Nanobody variants against a GreA/GreB C-terminal domain protein

The target is a protein from Colwelliaceae that contains the C-terminal domain of the GreA/GreB transcription elongation factors.

Target sequence: MKKPKLIISHEDYDGLHSMIENEEFAPSHALLIDELERAKTVDKVKLPSNVVRMNSTVTFTMLSTQKTFALKLVYPKDTKETGTLSILTPVGSALIGLSIGQEIEWPLGNSKTTIVHIDSIEYSE

Starting nanobody (VHH) sequence: QLQLVESGGGLVQAGGSMRLSCAASRNDGLYSMGWHRQAPGKQRELVAKIYESSTDYADSVKGRFTISRDNTKNTVYLQMNSLKVEDTAVYYCAALFIFSEHPYWGQGTQVTVSS

The site is largely nonpolar. Target strands supply Phe60, Phe69, Leu71, Leu85, Trp106 and Pro107, and helices add Pro27, Pro90 and Val91. Ser86, Asn110 and Ser111 offer polar groups. Residues are numbered sequentially along each chain, without an antibody scheme. Every structure and effect described here is predicted, and nothing comes from a binding measurement. Each mutant is made from, and compared with, the current lead, which is initially the starting nanobody.

Mutant 1. Two mutations fall in the binder's CDR3 loop: isoleucine 98 to leucine and phenylalanine 99 to methionine. Ile98 lies against target Met62, Pro90, Val91 and Trp106 and makes a backbone hydrogen bond with Val91, while Phe99 meets target Met62, Phe69, Leu85 and Val91. The mutant ranks worse. It has no reliably modelled binding position, so its contacts are unknown. Both replacements are hydrophobic, which suggests that shape also matters for at least one position.

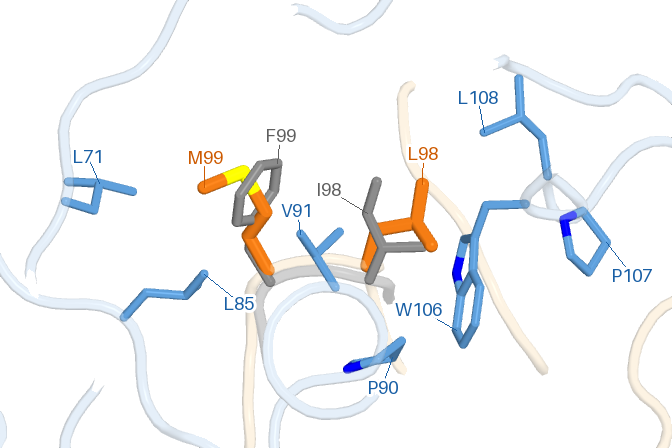
Isoleucine 98 to leucine and phenylalanine 99 to methionine, with old side chains gray, new ones orange and target residues, including Leu85, Val91 and Trp106, blue. Dashes in these pictures mark polar contacts in a single prediction; the description keeps to bonds found in a majority of the models.

Mutant 2. This mutant pairs isoleucine 98 to tryptophan with glutamate 101 to tyrosine, both in CDR3. Ile98 sits by target Val91 and Trp106, and Glu101 hydrogen-bonds to target Ser86 and rests against Leu88. Predicted affinity decreases. The complex is too uncertain to inspect, but crowding by the large indole ring or loss of the glutamate's hydrogen bond could contribute.

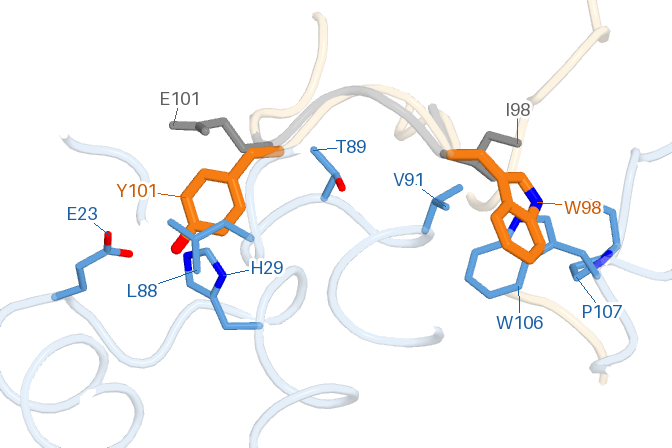
Isoleucine 98 to tryptophan and glutamate 101 to tyrosine, overlaid on the current lead's pose near target Leu88, Val91 and Trp106.

Mutant 3. A single mutation, glutamate 101 to leucine, replaces the side chain that bonds to target Ser86 and touches Leu88. The result ranks worse, and no dependable pose emerges. Leucine might suit target Leu88, but its side chain cannot accept a hydrogen bond from the serine, which may be the cost.

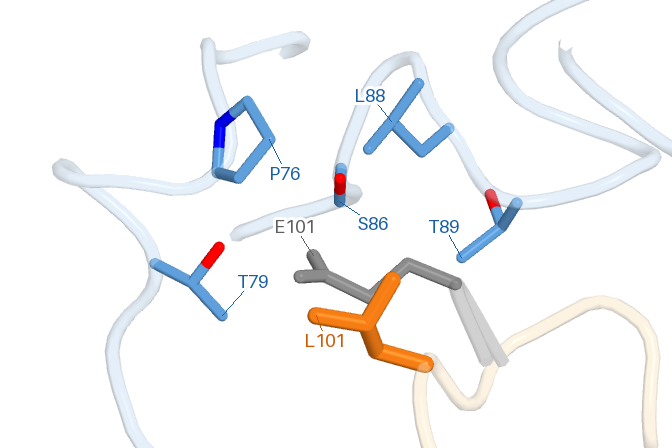
Glutamate 101 to leucine, beside target Pro76, Ser86 and Leu88.

Mutant 4. Phenylalanine 99 to leucine alters the CDR3 residue nestled among target Met62, Phe69, Leu85 and Val91. Predicted affinity decreases, and the binder's placement becomes uncertain. Leucine is smaller and has no flat ring, so it probably fills this hydrophobic patch less completely.

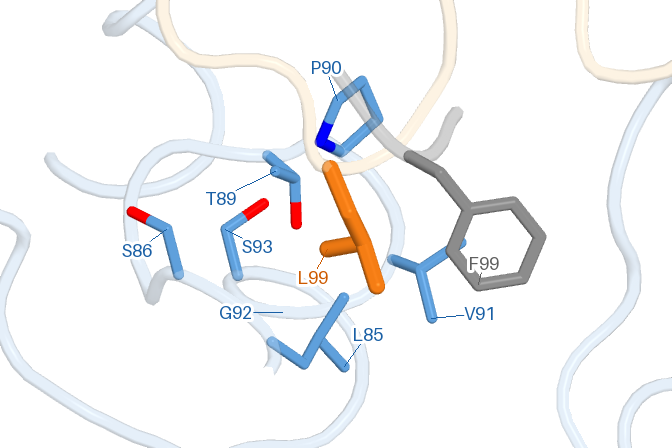
Phenylalanine 99 to leucine, overlaid on the current lead's pose near target Leu85, Pro90 and Val91.

Mutant 5. Glutamate 101 to methionine exchanges the acidic partner of target Ser86 and Leu88 for a flexible, nonpolar chain of similar length. This mutant ranks worse. Its contacts cannot be assigned with confidence, but together with the leucine result it suggests that length and nonpolar packing do not replace the carboxylate.

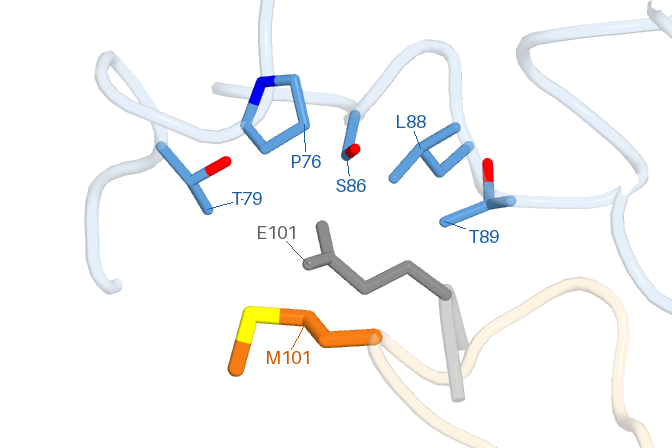
Glutamate 101 to methionine, overlaid on the current lead's pose near target Ser86 and Leu88.

Mutant 6. Isoleucine 98 to alanine trims the side chain that contacts target Met62, Pro90, Val91 and Trp106. Predicted affinity increases, and this becomes the current lead. Ala98 keeps the backbone hydrogen bond to Val91 and still touches Trp106, while neighbouring binder Phe99 now also reaches target Phe60 and Leu71. A small methyl group may let the loop seat that ring more deeply.

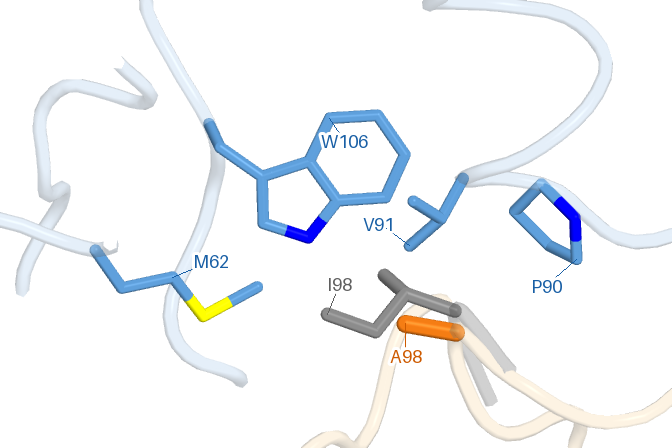
Isoleucine 98 to alanine, with target Met62, Pro90, Val91 and Trp106.

Mutant 7. Phenylalanine 99 to leucine is now made with binder Ala98 in place. Here the ring contacts target Phe60, Met62, Phe69, Leu71, Leu85 and Val91. The mutant ranks far worse and yields no trustworthy pose. The penalty exceeds that in mutant 4, plausibly because a better-seated ring has more packing to lose.

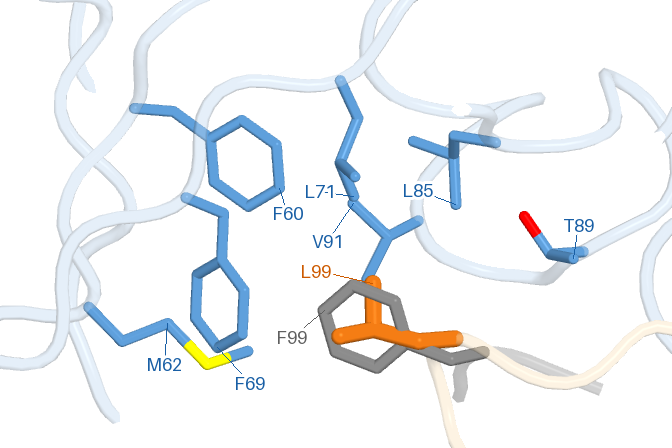
Phenylalanine 99 to leucine, among target Phe60, Phe69, Leu71 and Leu85.

Mutant 8. Glutamate 52 to leucine in CDR2 accompanies leucine 96 to phenylalanine in CDR3. Glu52 rests on target Pro107, and Leu96 touches target Pro27 and Pro90. The pair ranks worse. Leu52 retains Pro107, but Phe96 keeps only Pro27, while binder His36 and Arg44 pick up target Phe25. Losing Pro90 may outweigh those additions, although the two mutations' effects cannot be separated.

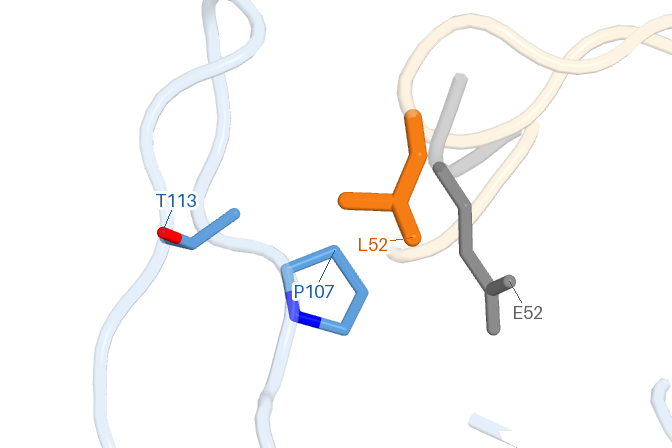
Glutamate 52 to leucine, next to target Pro107 and Thr113.

Mutant 9. Alanine 98 to aspartate puts a charge where the binder touches target Trp106 and pairs with the backbone of Val91. Predicted affinity decreases sharply. No binding arrangement is modelled with confidence. A likely reason is that a carboxylate would have to shed water in these nonpolar surroundings with little compensation.

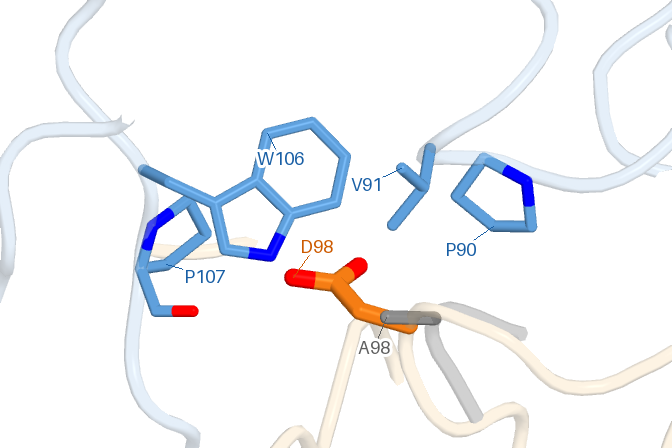
Alanine 98 to aspartate, overlaid on the current lead's pose near target Pro90, Val91 and Trp106.

Mutant 10. CDR3 receives serine 100 to lysine and glutamate 101 to tyrosine. Ser100 only grazes target Thr89 and Pro90, whereas Glu101 bonds to target Ser86 and contacts Leu88. The combination ranks worse. Lys100 stays as peripheral as the serine, and Tyr101 lies against target Ala26 and Leu88 without the Ser86 bond. That loss fits the other results at position 101, though the lysine may also contribute.

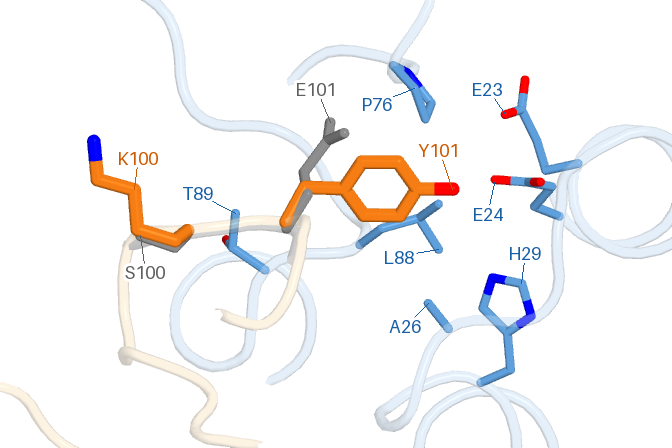
Serine 100 to lysine and glutamate 101 to tyrosine, near target Ala26, Leu88 and Thr89.

Mutant 11. Tyrosine 51 to valine in CDR2 comes with serine 100 to glutamate in CDR3. Tyr51 has no consistent target partner, and Ser100 brushes target Thr89 and Pro90. The mutant ranks better, so both mutations enter the current lead. Val51 lightly touches target Pro107, Glu100 keeps the serine's marginal contacts, and binder Glu101 gains target Pro76. These small differences do not clearly explain the gain or show which mutation supplies it.

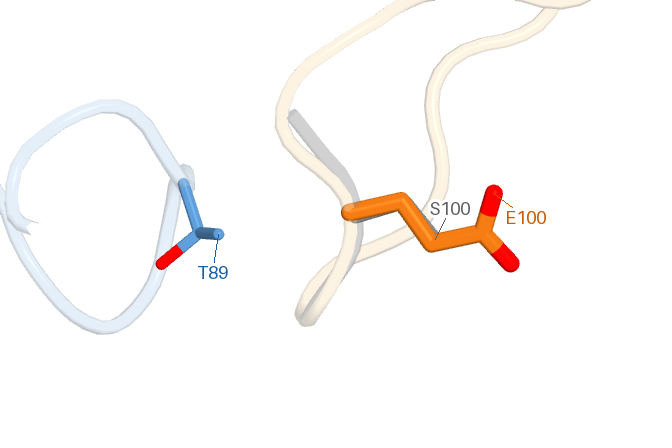
Serine 100 to glutamate, beside target Thr89.

Mutant 12. Tyrosine 31 to tryptophan in CDR1 is combined with leucine 96 to phenylalanine. Tyr31 lies against target Pro90, Trp106 and Pro107, and Leu96 now touches target Ser28 and Pro90. A large decrease in predicted affinity follows. Trp31 trades Pro107 for target Pro27, Phe96 contacts only Pro27, and binder Glu101 loses target Pro76. Two enlarged side chains may be more than the surface around Pro90 can accommodate.

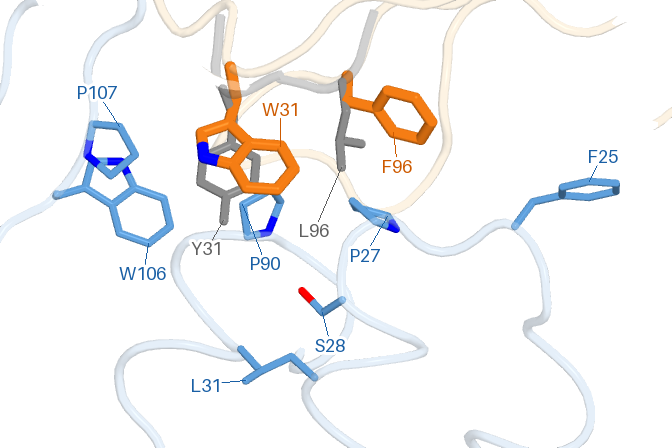
Tyrosine 31 to tryptophan and leucine 96 to phenylalanine, with target Pro27, Pro90, Trp106 and Pro107.

Mutant 13. Both mutations lie in CDR2: lysine 49 to methionine and glutamate 52 to glycine. Lys49 skims target Pro27, while Glu52 contacts target Pro107 and Ser111 and hydrogen-bonds to the Ser111 backbone. Predicted affinity increases, making this the current lead. Met49 and Gly52 touch the target only lightly, but the binder's framework gains hydrogen bonds from Arg69 to target Ser111 and from Asn71 to the backbone of target Asn110. Removing the glutamate side chain may let the framework approach, although neither mutation is tested alone.

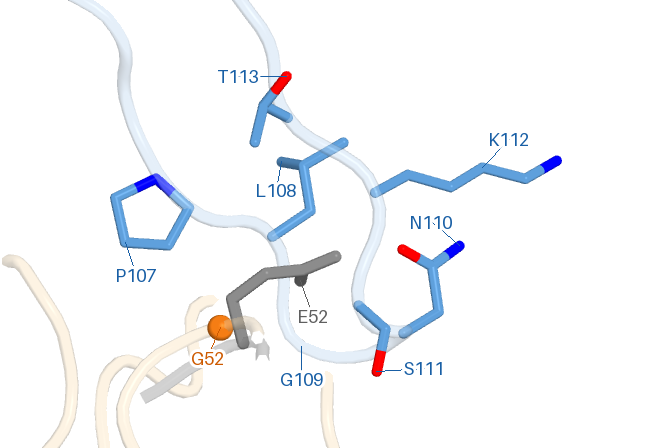
Glutamate 52 to glycine, alongside the target stretch from Pro107 to Thr113.

Mutant 14. Leucine 96 to methionine and phenylalanine 97 to leucine change adjacent CDR3 residues. Leu96 sits against target Pro27 and Pro90, and Phe97 just reaches Pro90. This version ranks worse. Met96 keeps only Pro90, Leu97 remains marginal, and binder Arg69 loses its bond to target Ser111. Leucine's branched shape may bridge the prolines better, but an effect from position 97 cannot be excluded.

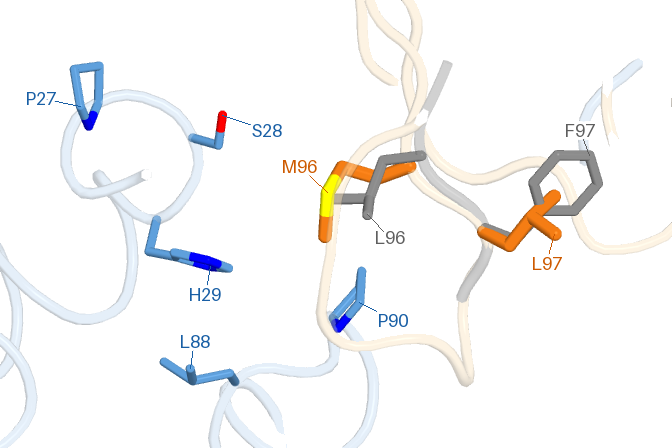
Leucine 96 to methionine and phenylalanine 97 to leucine, near target Pro27, Leu88 and Pro90.

Mutant 15. Tyrosine 31 to phenylalanine joins phenylalanine 99 to isoleucine. Tyr31 contacts target Pro90, Trp106 and Pro107, and Phe99 contacts target Phe60, Phe69, Leu71, Leu85 and Val91. The mutant ranks far worse. The binder shifts, Phe31 loses Pro107, and Ile99 loses Leu71. Binder Arg69 also gives up its bond to target Ser111, and Asn71 parts from target Asn110. The earlier leucine results make the missing ring at 99 a plausible cause, though the tyrosine hydroxyl may matter too.

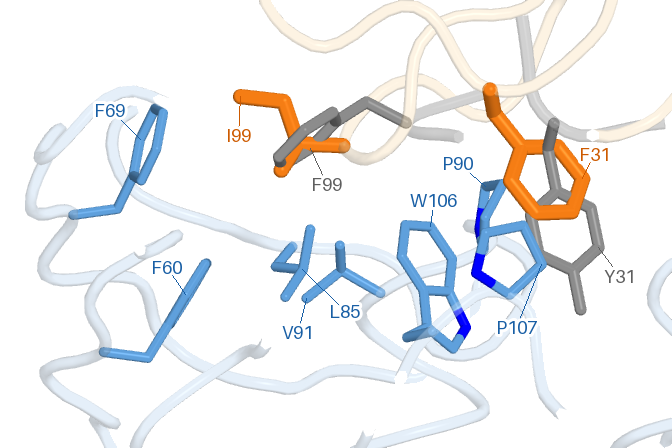
Tyrosine 31 to phenylalanine and phenylalanine 99 to isoleucine, with target Phe60, Phe69, Trp106 and Pro107.

Mutant 16. Leucine 96 to phenylalanine is made alone, at the residue that spans target Pro27 and Pro90. Predicted affinity decreases. Phe96 contacts target His29 and Pro90, and binder His36, Met49 and Glu101 gain contacts with target Pro27, Leu31 and His29, respectively. However, the framework hydrogen bonds gained in mutant 13 disappear, and binder Phe99 loses target Leu71. The larger ring seems to draw the binder toward the region around His29 at the expense of more useful interactions.

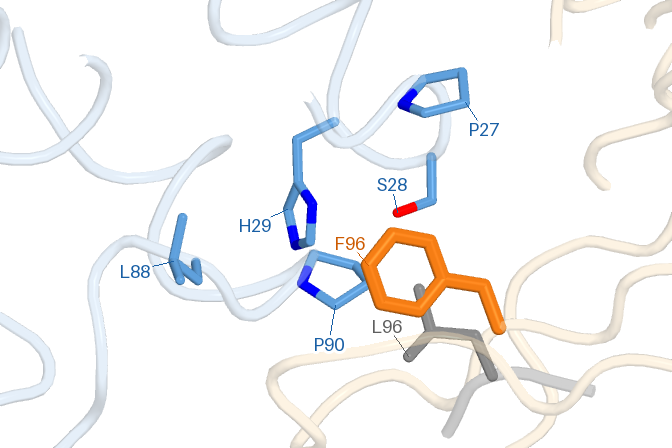
Leucine 96 to phenylalanine, near target Pro27, His29 and Pro90.

The best design overall is mutant 13, which ranks far better than the start and has a confidently predicted interface. It carries lysine 49 to methionine, tyrosine 51 to valine, glutamate 52 to glycine, isoleucine 98 to alanine and serine 100 to glutamate.

Final sequence: QLQLVESGGGLVQAGGSMRLSCAASRNDGLYSMGWHRQAPGKQRELVAMIVGSSTDYADSVKGRFTISRDNTKNTVYLQMNSLKVEDTAVYYCAALFAFEEHPYWGQGTQVTVSS

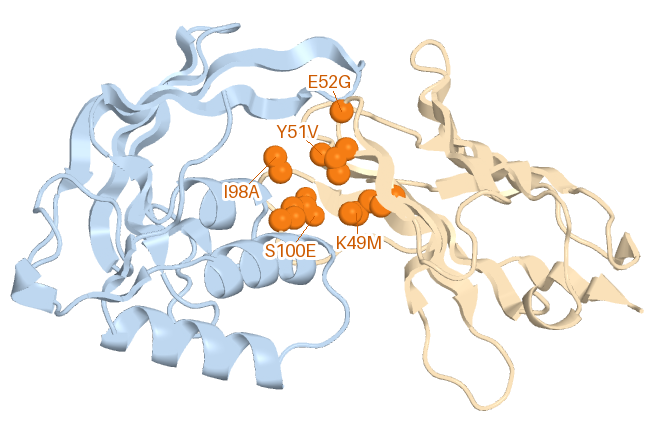
The whole final complex, with the target pale blue, the binder pale orange and side chains that differ from the start as orange spheres.

Against this target, the predictions favor an interface built around CDR3. Binder position 99 does best with phenylalanine, whose ring fills the patch formed by target Phe60, Phe69, Leu71, Leu85 and Val91. Beside it, a small, uncharged Ala98 fits against target Trp106 and bonds through its backbone to Val91. Binder Leu96 suits the space by target Pro27 and Pro90, and Glu101 supplies a hydrogen-bond acceptor for target Ser86.

Outside CDR3, the predictions favor keeping binder Tyr31 against target Pro90, Trp106 and Pro107, although it is only ever changed alongside another residue. Framework Arg69 and Asn71 add hydrogen bonds around target Asn110 and Ser111. Binder Met49 with Gly52, and Val51 with Glu100, are supported only as pairs.

The changes to avoid are a nonaromatic residue at 99, a negative charge or probably extra bulk at 98, phenylalanine at 96, and a nonpolar or aromatic replacement at 101. New contacts at the edge of the site do not appear to raise predicted affinity when they disturb these central interactions.